# Replacements in a minibinder against TsaE

The starting design is a 63-residue minibinder with three β-strands and a helix among its structural elements. Its target is the bacterial tRNA threonylcarbamoyladenosine biosynthesis protein TsaE, on which the modelling finds no reliable position for it. All structures and changes in binding here come from computation, not experiment.

Target sequence: MKKAVCQSASDGVTKAFARKLVTSLTNGGLLLLEGELGAGKTTFVQGIAEALGVTQRVTSPTFTLLNVYETHHHFIRQLVHIDLYRLHSATETTELDIPLWLSRPDALVVVEWPERAPELWKNALGTIRFQLGEISSHRVLEVEGQMAAVFGATE

Starting binder: MKEVSLELWPNLDDPDEWIVFVTVVDDDGNAYTDAFPLSDEEIEKLKELLKKNGYKIVKFEKV

Backbone model:
């Protein structure tokens, strides 16, 4: 039930929050990113990728559903970026080998629009809900799950 | 009494600044964080402003 509410005034600050999250990790795992189009989810993933030393250009896999990036990180060796915005049927997810990726301790799996297939996601490190702020460049990140403690939430 | 934590992370976009995370935790354990790109001079002004407004800085950390 504890949460952390983070305010971000810019893409750079959003990426700084992502870097702080990555620095706290001791293994891979599952992160769920919820929020409307343009609310900062992909910027956050770009911040994760930067913190992991991904050298490829990171873009949302809206049409391919899943992209895998090699990292230059000590123990998180792969970043798996999933975007379910255009999911048409559950059978599309069985072709992506998602359970295989979730089973790997050296993979960080980050899912945009996880509510499109809610039955797939168990044991997430956290859910981050992205909201537009009152000022157009501002975003609000609401962090729940065990990752809320990274941003100061207490029991 | 109001307690606040400050945590400074290098600003990767501007090496002359820090990303300063300013966190307050409510009585229920929920955290509220604002983050700002600030210079060393601006950070000193922020610390003085927080103290002037009744905040006790309980954590000040450079990462």
């Amino acid at each position: 039930m504890k949460k952390a509410v983070c305010q971000s005034a810019s893409d750079g600050v959003t990426k700084a929050f992502a870097r702080k999250l990555v620095t706290s990790l001791t293994n891979g795992g599952l992160l769920l990113l919820e929020g409307e189009l343009g609310a900062g989810k992909t910027t956050f993933v770009q911040g994760i990728a930067e913190a992991l030393g991904v050298t490829q250009r990171v873009t949302s896999p809206t049409f391919t559903l899943l992209n895998v990036y090699e990292t230059h990180h000590h123990f998180i060796r792969q970043l798996v970026h999933i975007d379910l915005y255009r999911l048409h049927s559950a059978t599309e997810t069985t072709e992506l080998d998602i359970p295989l990726w979730l089973s790997r301790p050296d993979a960080l799996v980050v899912v945009e629009w996880p509510e499109r297939a809610p039955e797939l996601w168990k044991n997430a490190l956290g859910t981050i809900r992205f909201q537009l702020g009152e000022i157009s460049s501002h975003r609000v990140l609401e962090v729940e799950g065990q990752m809320a403690a990274v941003f100061g939430a207490t029991e | 009494m109001k307690e606040v934590s400050l945590e400074l992370w290098p600003n990767l976009d501007d090496p002359d600044e820090w990303i300063v995370f300013v966190t307050v935790v409510d009585d229920d354990g929920n955290a509220y964080t604002d983050a700002f790109p600030l210079s060393d001079e601006e950070i000193e002004k922020l610390k003085e402003l927080l103290k002037k407004n009744g905040y006790k800085i309980v954590k000040f950390e450079k990462v």

Each mutant is built on the running best, initially the starting design, and compared with it. Replacements are always in the binder.

## p.Glu7Arg/p.Ile19Glu/p.Ala31Glu

Problem. These residues lie on strands 1, 2 and 3, respectively, with no established contacts. Is predicted binding diminished in this mutant?

Solution. Yes, diminished. The binder remains unplaced, and the three charge changes cannot be judged separately.

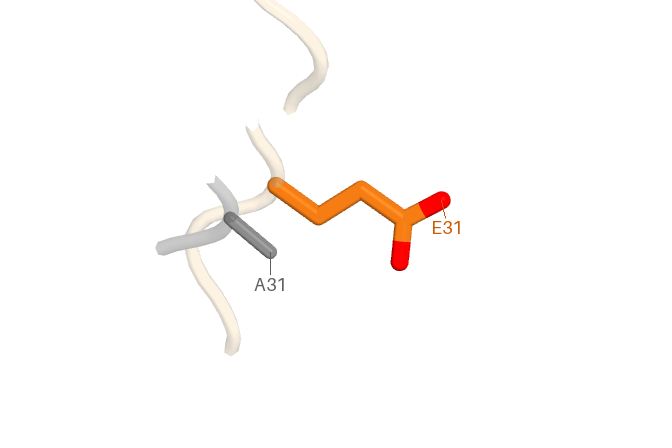
Close-up of p.Ala31Glu, old binder overlaid on the new pose, with the old side chain gray and the new orange; target residues, blue elsewhere, are too distant to appear. The close-ups each come from a single predicted structure, whose polar contacts are dashed; the description keeps to bonds found in a majority of the models.

## p.Phe21Trp

Problem. Phe21, on strand 2, has no known partner. True or false: with tryptophan here, the binder is predicted to bind less well.

Solution. True. The larger ring may fit poorly, but no dependable pose exists to confirm that.

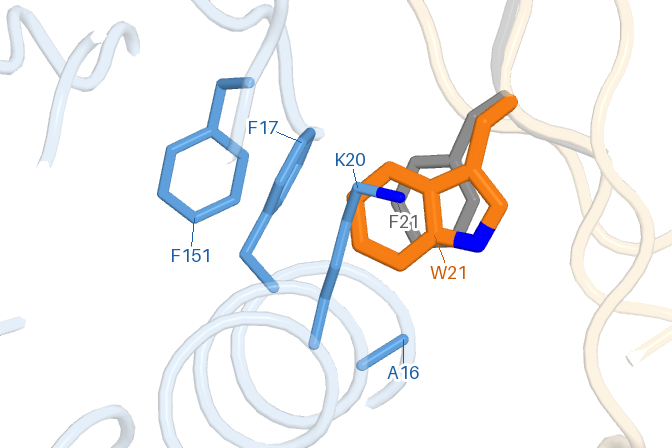
p.Phe21Trp with target Ala16, Phe17, Lys20 and Phe151.

## p.Trp9Glu

Problem. Trp9 sits on strand 1, its contacts undefined. Explain briefly how glutamate here changes binding.

Solution. It erodes predicted binding. Placement stays uncertain, though losing a broad aromatic surface is a plausible cost.

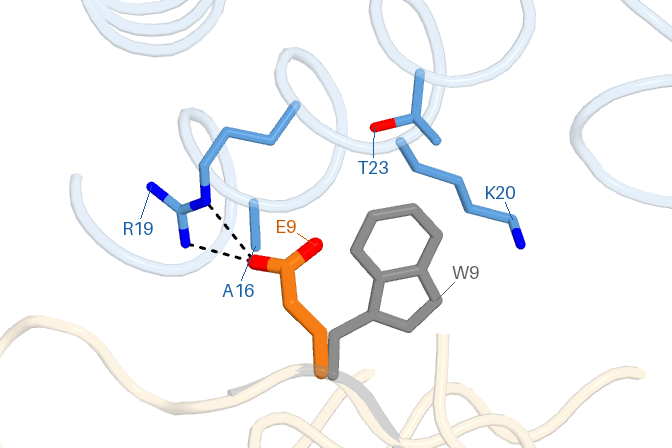
p.Trp9Glu with target Ala16, Arg19, Lys20 and Thr23.

## p.Asp13Glu/p.Thr33Asp/p.Ala35Tyr

Problem. Asp13 is in a loop and the others on strand 3, none with assigned contacts. In which direction do these replacements push binding?

Solution. Downward, by prediction. Without a settled pose, the added charge and added bulk are both suspects.

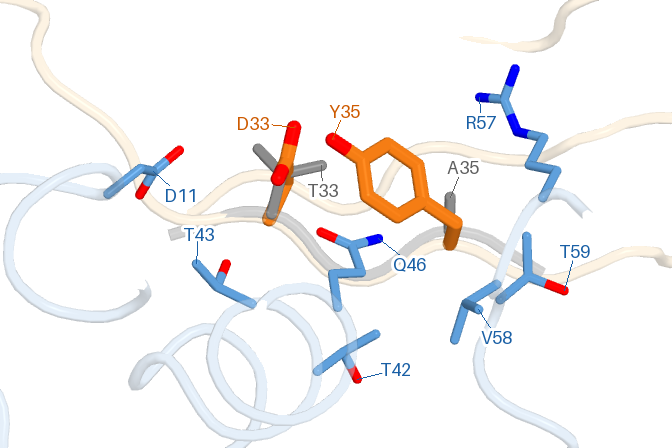
p.Ala35Tyr and p.Thr33Asp, old binder overlaid on the new pose, near target residues including Thr42, Gln46 and Arg57.

## p.Trp9Glu/p.Tyr32His/p.Thr33Val

Problem. Trp9 changes alongside two strand 3 neighbours, all without known partners. Will the binder engage the target more strongly?

Solution. No, about as strongly in the model, and still with no firm placement. Since p.Trp9Glu alone is a setback, the other replacements may together offset it. The running best is unchanged.

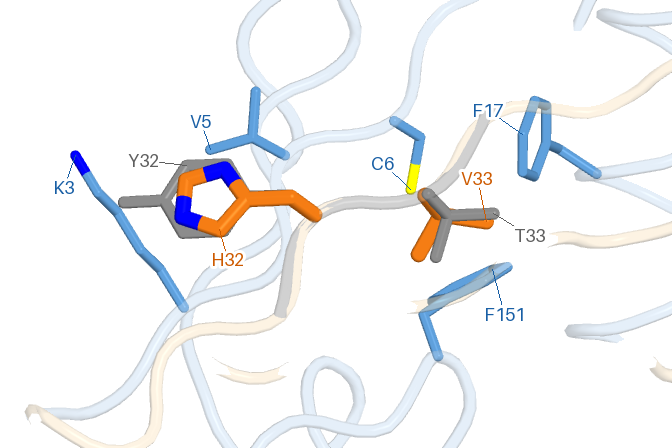
p.Thr33Val and p.Tyr32His with target Lys3, Val5, Cys6, Phe17 and Phe151.

## p.Glu7Phe/p.Tyr32His

Problem. An acid on strand 1 becomes aromatic and a ring on strand 3 shrinks; neither has defined contacts. Is computed binding diminished?

Solution. Yes, diminished. The pose is unresolved, so contacts offer no explanation.

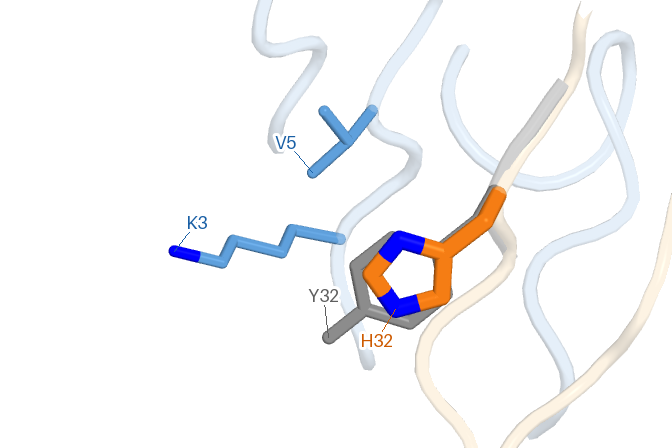
p.Tyr32His with target Lys3 and Val5.

## p.Trp9Asp/p.Thr33Glu

Problem. Two strand residues with unknown partners become acidic. True or false: the binder is no longer expected to bind as well as the running best.

Solution. True, predicted binding falls, and docking stays unreliable. This echoes the earlier losses with acids at these positions, without isolating either.

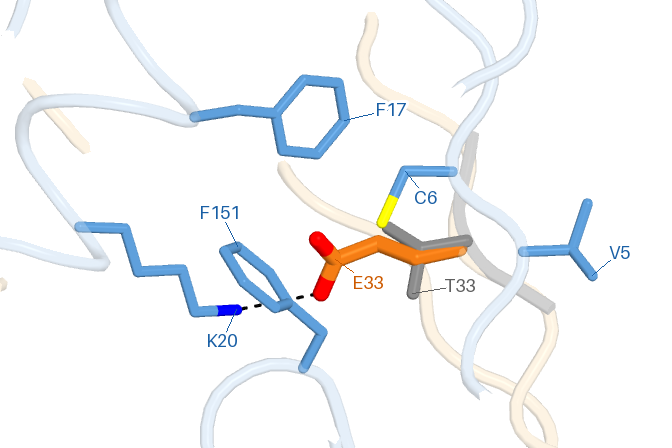
p.Thr33Glu with target Val5, Cys6, Phe17, Lys20 and Phe151.

## p.Leu12Arg

Problem. Leu12 is a loop residue with no assigned contact. How does a long, positive side chain here change binding?

Solution. It leaves predicted binding about as is. Arginine alone does not settle the binder and is not kept.

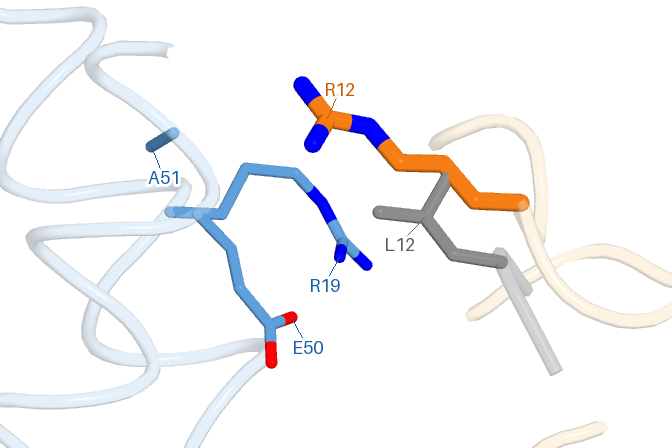
p.Leu12Arg with target Arg19, Glu50 and Ala51.

## p.Pro10Ala

Problem. Pro10 constrains the backbone of strand 1 and has no established partner. In which direction does alanine push binding?

Solution. Nowhere much, by prediction. Freeing the backbone brings no definite pose, and proline stays.

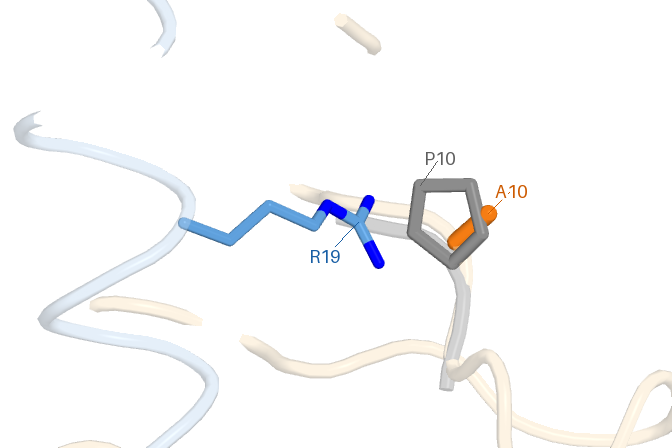
p.Pro10Ala with target Arg19.

## p.Asp28Thr/p.Ala35Asn

Problem. Loop residue Asp28 and strand 3 residue Ala35, both without known contacts, become neutral and polar. Will the binder engage more strongly?

Solution. No, less strongly in the model. With the binder unplaced, the cause is unclear.

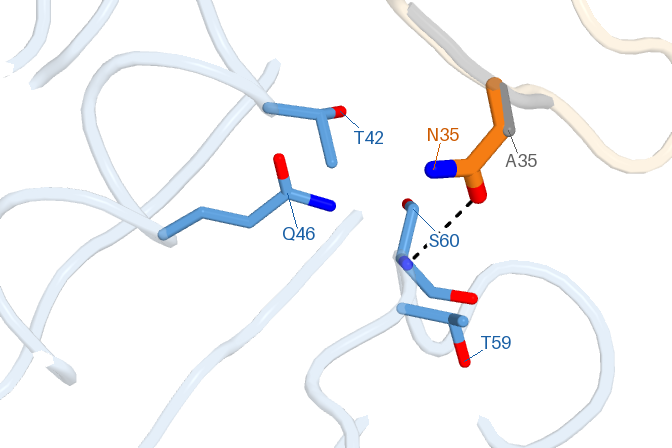
p.Ala35Asn, old binder overlaid on the new pose, with target Thr42, Gln46, Thr59 and Ser60.

## p.Ala31Glu

Problem. Ala31 of strand 3, its partners undefined, now changes alone. Is predicted binding diminished?

Solution. Yes, diminished. No trustworthy pose emerges, but glutamate is enough to do harm, perhaps through its size or charge.

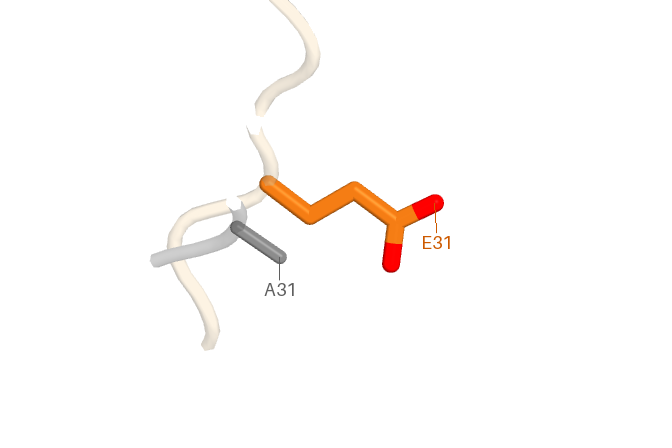
p.Ala31Glu, old binder overlaid on the new pose, with no target residue near enough to draw.

## p.Val25Ile

Problem. Val25, on strand 2, has no assigned contacts. True or false: isoleucine lowers predicted binding.

Solution. False; it is expected to bind about as well. The extra carbon leaves the pose uncertain and is not adopted.

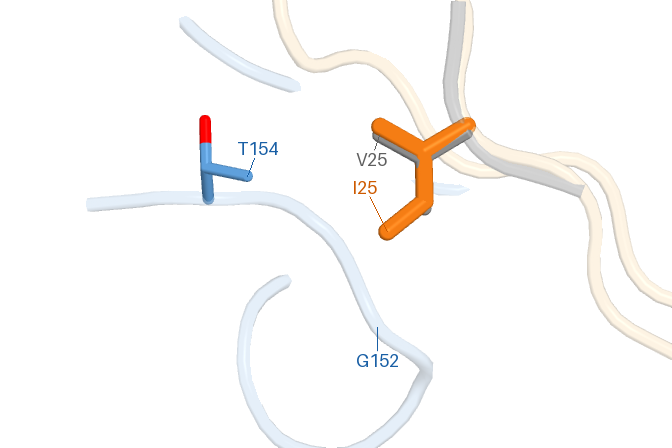
p.Val25Ile with target Gly152 and Thr154.

## p.Leu12Phe/p.Asp28Trp

Problem. Two loop residues without known partners become aromatic. Explain briefly how binding changes.

Solution. The pair erodes predicted binding. The added rings fail to anchor the binder, and neither can be singled out.

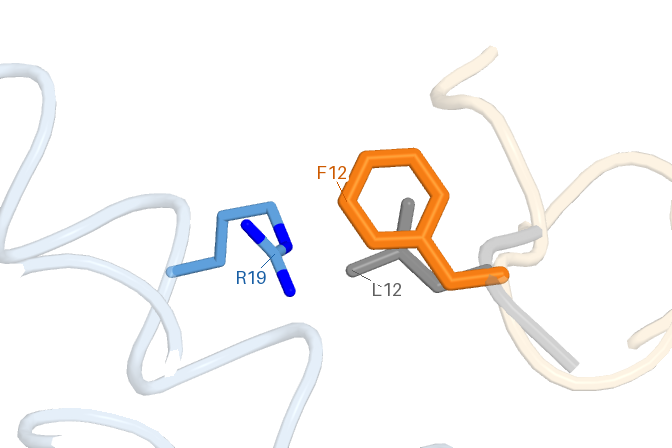
p.Leu12Phe with target Arg19.

## p.Leu12Arg/p.Thr33Val

Problem. Leu12 in the loop and Thr33 on strand 3 have no established contacts. In which direction does this pair push binding?

Solution. Upward, by prediction, and a well-defined pose appears. Val33 forms backbone hydrogen bonds with target Val5 and Gln7, pairing strand with strand, while its side chain rests against target Cys6, Phe17 and Phe151. Arg12 lies against target Arg19 despite their like charges.

Arginine alone makes little difference, so valine appears to tip the balance, possibly with its help. Swapping threonine's hydroxyl for a methyl preserves the strand-friendly branched shape and should suit this nonpolar patch. This mutant becomes the running best.

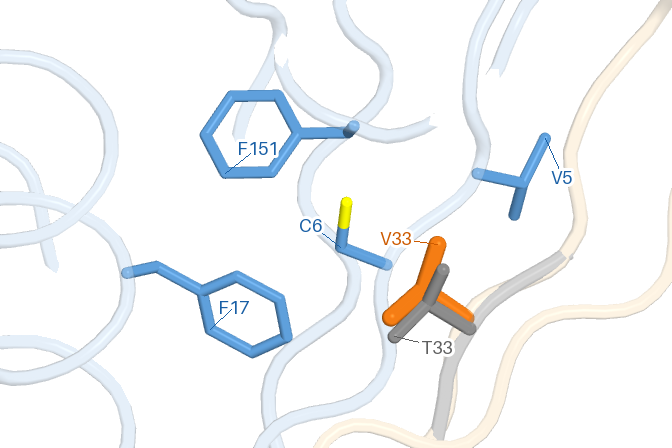
p.Thr33Val with target Val5, Cys6, Phe17 and Phe151.

## p.Trp9Glu/p.Tyr32His

Problem. In the running best, Trp9 lies across target Arg19, Lys20 and Thr23, and Tyr32 leans on target Val5. Will these replacements let the binder engage more strongly?

Solution. No, less strongly in the model. Glu9 forms a salt bridge with target Arg19, but the ring's packing is gone, as is the hydrogen bond from binder Pro10's backbone to that arginine. His32 only grazes target Val5. Given the loss with p.Trp9Glu alone, an exposed ion pair probably cannot replace a ring covering the long stems of arginine and lysine.

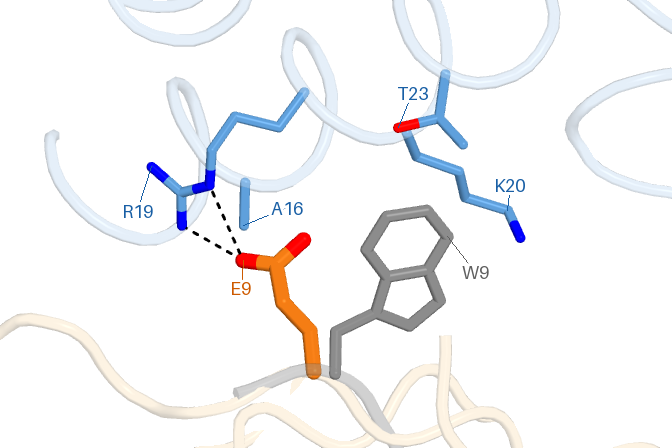
p.Trp9Glu with target Ala16, Arg19, Lys20 and Thr23.

## p.Val24Thr/p.Tyr32His/p.Leu50Tyr

Problem. Tyr32 rests on target Val5, while Val24 on strand 2 and Leu50 in the helix make no lasting target contact. Is predicted binding diminished?

Solution. No; it is greatly enhanced. Thr24 and Tyr50 likewise lack steady contacts, and His32 just brushes target Val5. Elsewhere, binder Gly29's backbone gains a hydrogen bond to target Thr154. These contacts hardly explain so large a gain; a subtle adjustment of the binder's fold is possible. No single replacement can take credit, and all three enter the running best.

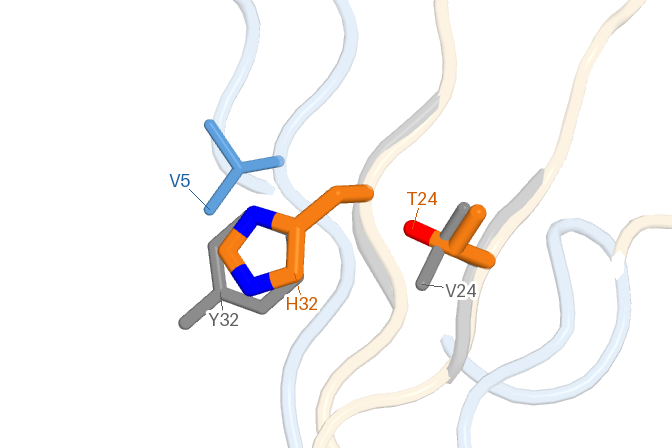
p.Tyr32His and p.Val24Thr, with target Val5.

## p.Phe36Gln

Problem. Phe36, on strand 3, has no persistent target contact. True or false: with glutamine here, predicted binding falls below that of the running best.

Solution. False; it is predicted to bind better. Gln36 makes only glancing contact with target Ala9 and Val13, but neighbouring binder Ala35 gains a backbone hydrogen bond with target Gln7. Replacing the bulky ring with a flexible polar side chain may let the strands pair further along. The replacement is carried forward.

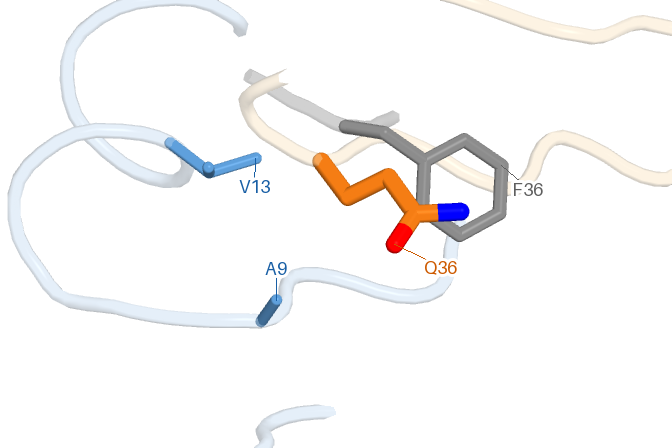
p.Phe36Gln with target Ala9 and Val13.

## p.Ala31Glu/p.Val33Ile

Problem. On strand 3, Ala31 pairs with the backbone of target Lys3 and Val5 and nestles against target Ala4, Gly152 and Ala153. Val33 pairs with target Val5 and Gln7 and meets target Cys6, Phe17 and Phe151. How does enlarging both change binding?

Solution. It sharply erodes predicted binding. Both keep their backbone pairing, and Ile33 additionally reaches target Ala4 and Gly152. Glu31 hydrogen-bonds to target Gly152 and Thr154 but loses the packing on target Ala4 and Ala153. Binder Thr23 and His32 gain packing, while binder Gly29 loses its bonds to target Thr154.

Crowding probably displaces the target's tail. Glutamate is the likelier culprit, having done harm alone, but isoleucine is not cleared.

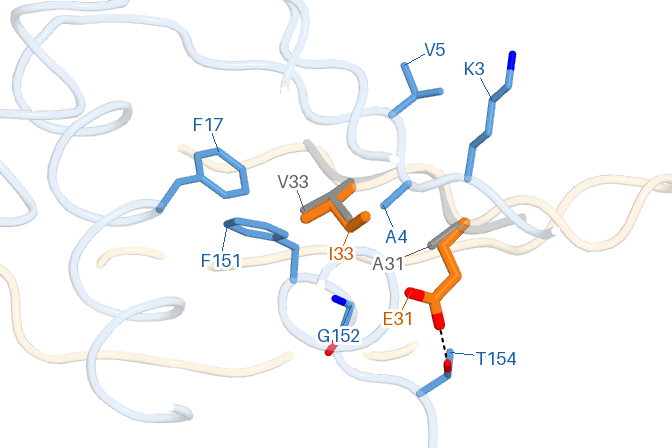
p.Val33Ile and p.Ala31Glu with target residues including Ala4, Phe17, Phe151, Gly152 and Thr154.

## p.Pro10Tyr/p.Ile19Trp/p.Ala35Leu

Problem. Pro10's backbone hydrogen-bonds to target Arg19, and Ile19 on strand 2 sits against target Val13 and Ala16. Ala35 pairs with target Gln7 and touches target Phe17. In which direction do these larger residues push binding?

Solution. Steeply downward, by prediction. Tyr10 holds no steady contact, and Trp19 retains only target Val13. Leu35 packs against target Val13, Ala16 and Phe17 but loses the backbone bond. Binder Arg12 leaves target Arg19, while binder His32 gains packing on target Val5. The combined bulk may wedge the surfaces apart, though no one replacement is isolated.

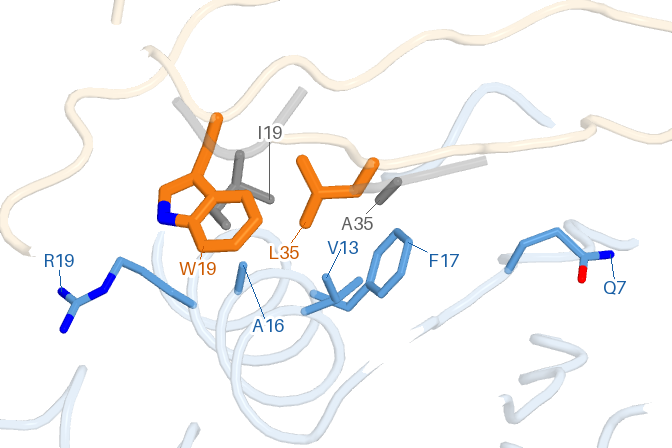
p.Ala35Leu and p.Ile19Trp with target Gln7, Val13, Ala16, Phe17 and Arg19.

## What TsaE wants from a binder

The overall best is p.Leu12Arg/p.Val24Thr/p.Tyr32His/p.Thr33Val/p.Phe36Gln/p.Leu50Tyr. It has a confidently modelled interface and far better predicted binding than the starting design.

Final binder: MKEVSLELWPNRDDPDEWIVFVTTVDDDGNAHVDAQPLSDEEIEKLKELYKKNGYKIVKFEKV

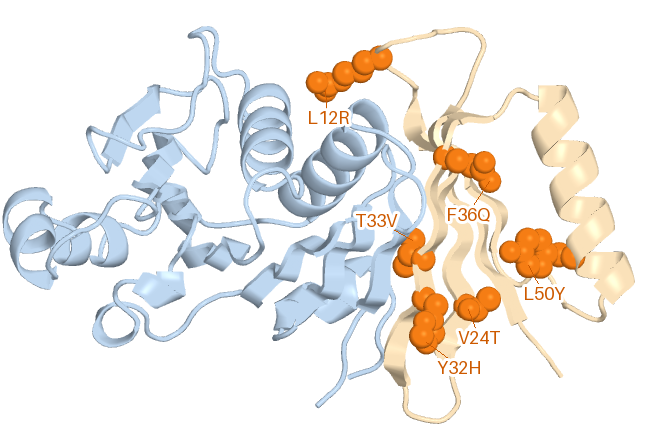
The final complex, target pale blue and binder pale orange, with side chains that differ from the start as orange spheres.

The predictions favor an edge strand whose backbone, at binder positions 31, 33 and 35, pairs with target Lys3, Val5 and Gln7, while binder Gly29 holds target Thr154. The inward-facing side chains are compact and nonpolar: alanine at 31 and 35, and valine at 33 against target Cys6, Phe17 and Phe151. Glutamine does better than phenylalanine at 36, and Thr24, His32 and Tyr50 are supported only as a set.

Against the target helix, the modelled interface uses hydrophobic binder residues: Ile19 on target Val13 and Ala16, Phe21 on target Ala16, Phe17 and Lys20, and Trp9 across target Arg19, Lys20 and Thr23. Binder Pro10's backbone bonds to target Arg19. Salt bridges join binder Glu7 to target Lys20 and binder Arg12 to target Glu50, though their individual worth is unproven.

The predictions argue against glutamate at binder positions 9 and 31 and tryptophan at 21. Acids at 33 and extra bulk at 10, 19, 33 or 35 also look risky, on evidence from combined replacements only. Above all, they favor keeping the strand pairing and snug packing over adding new side-chain contacts.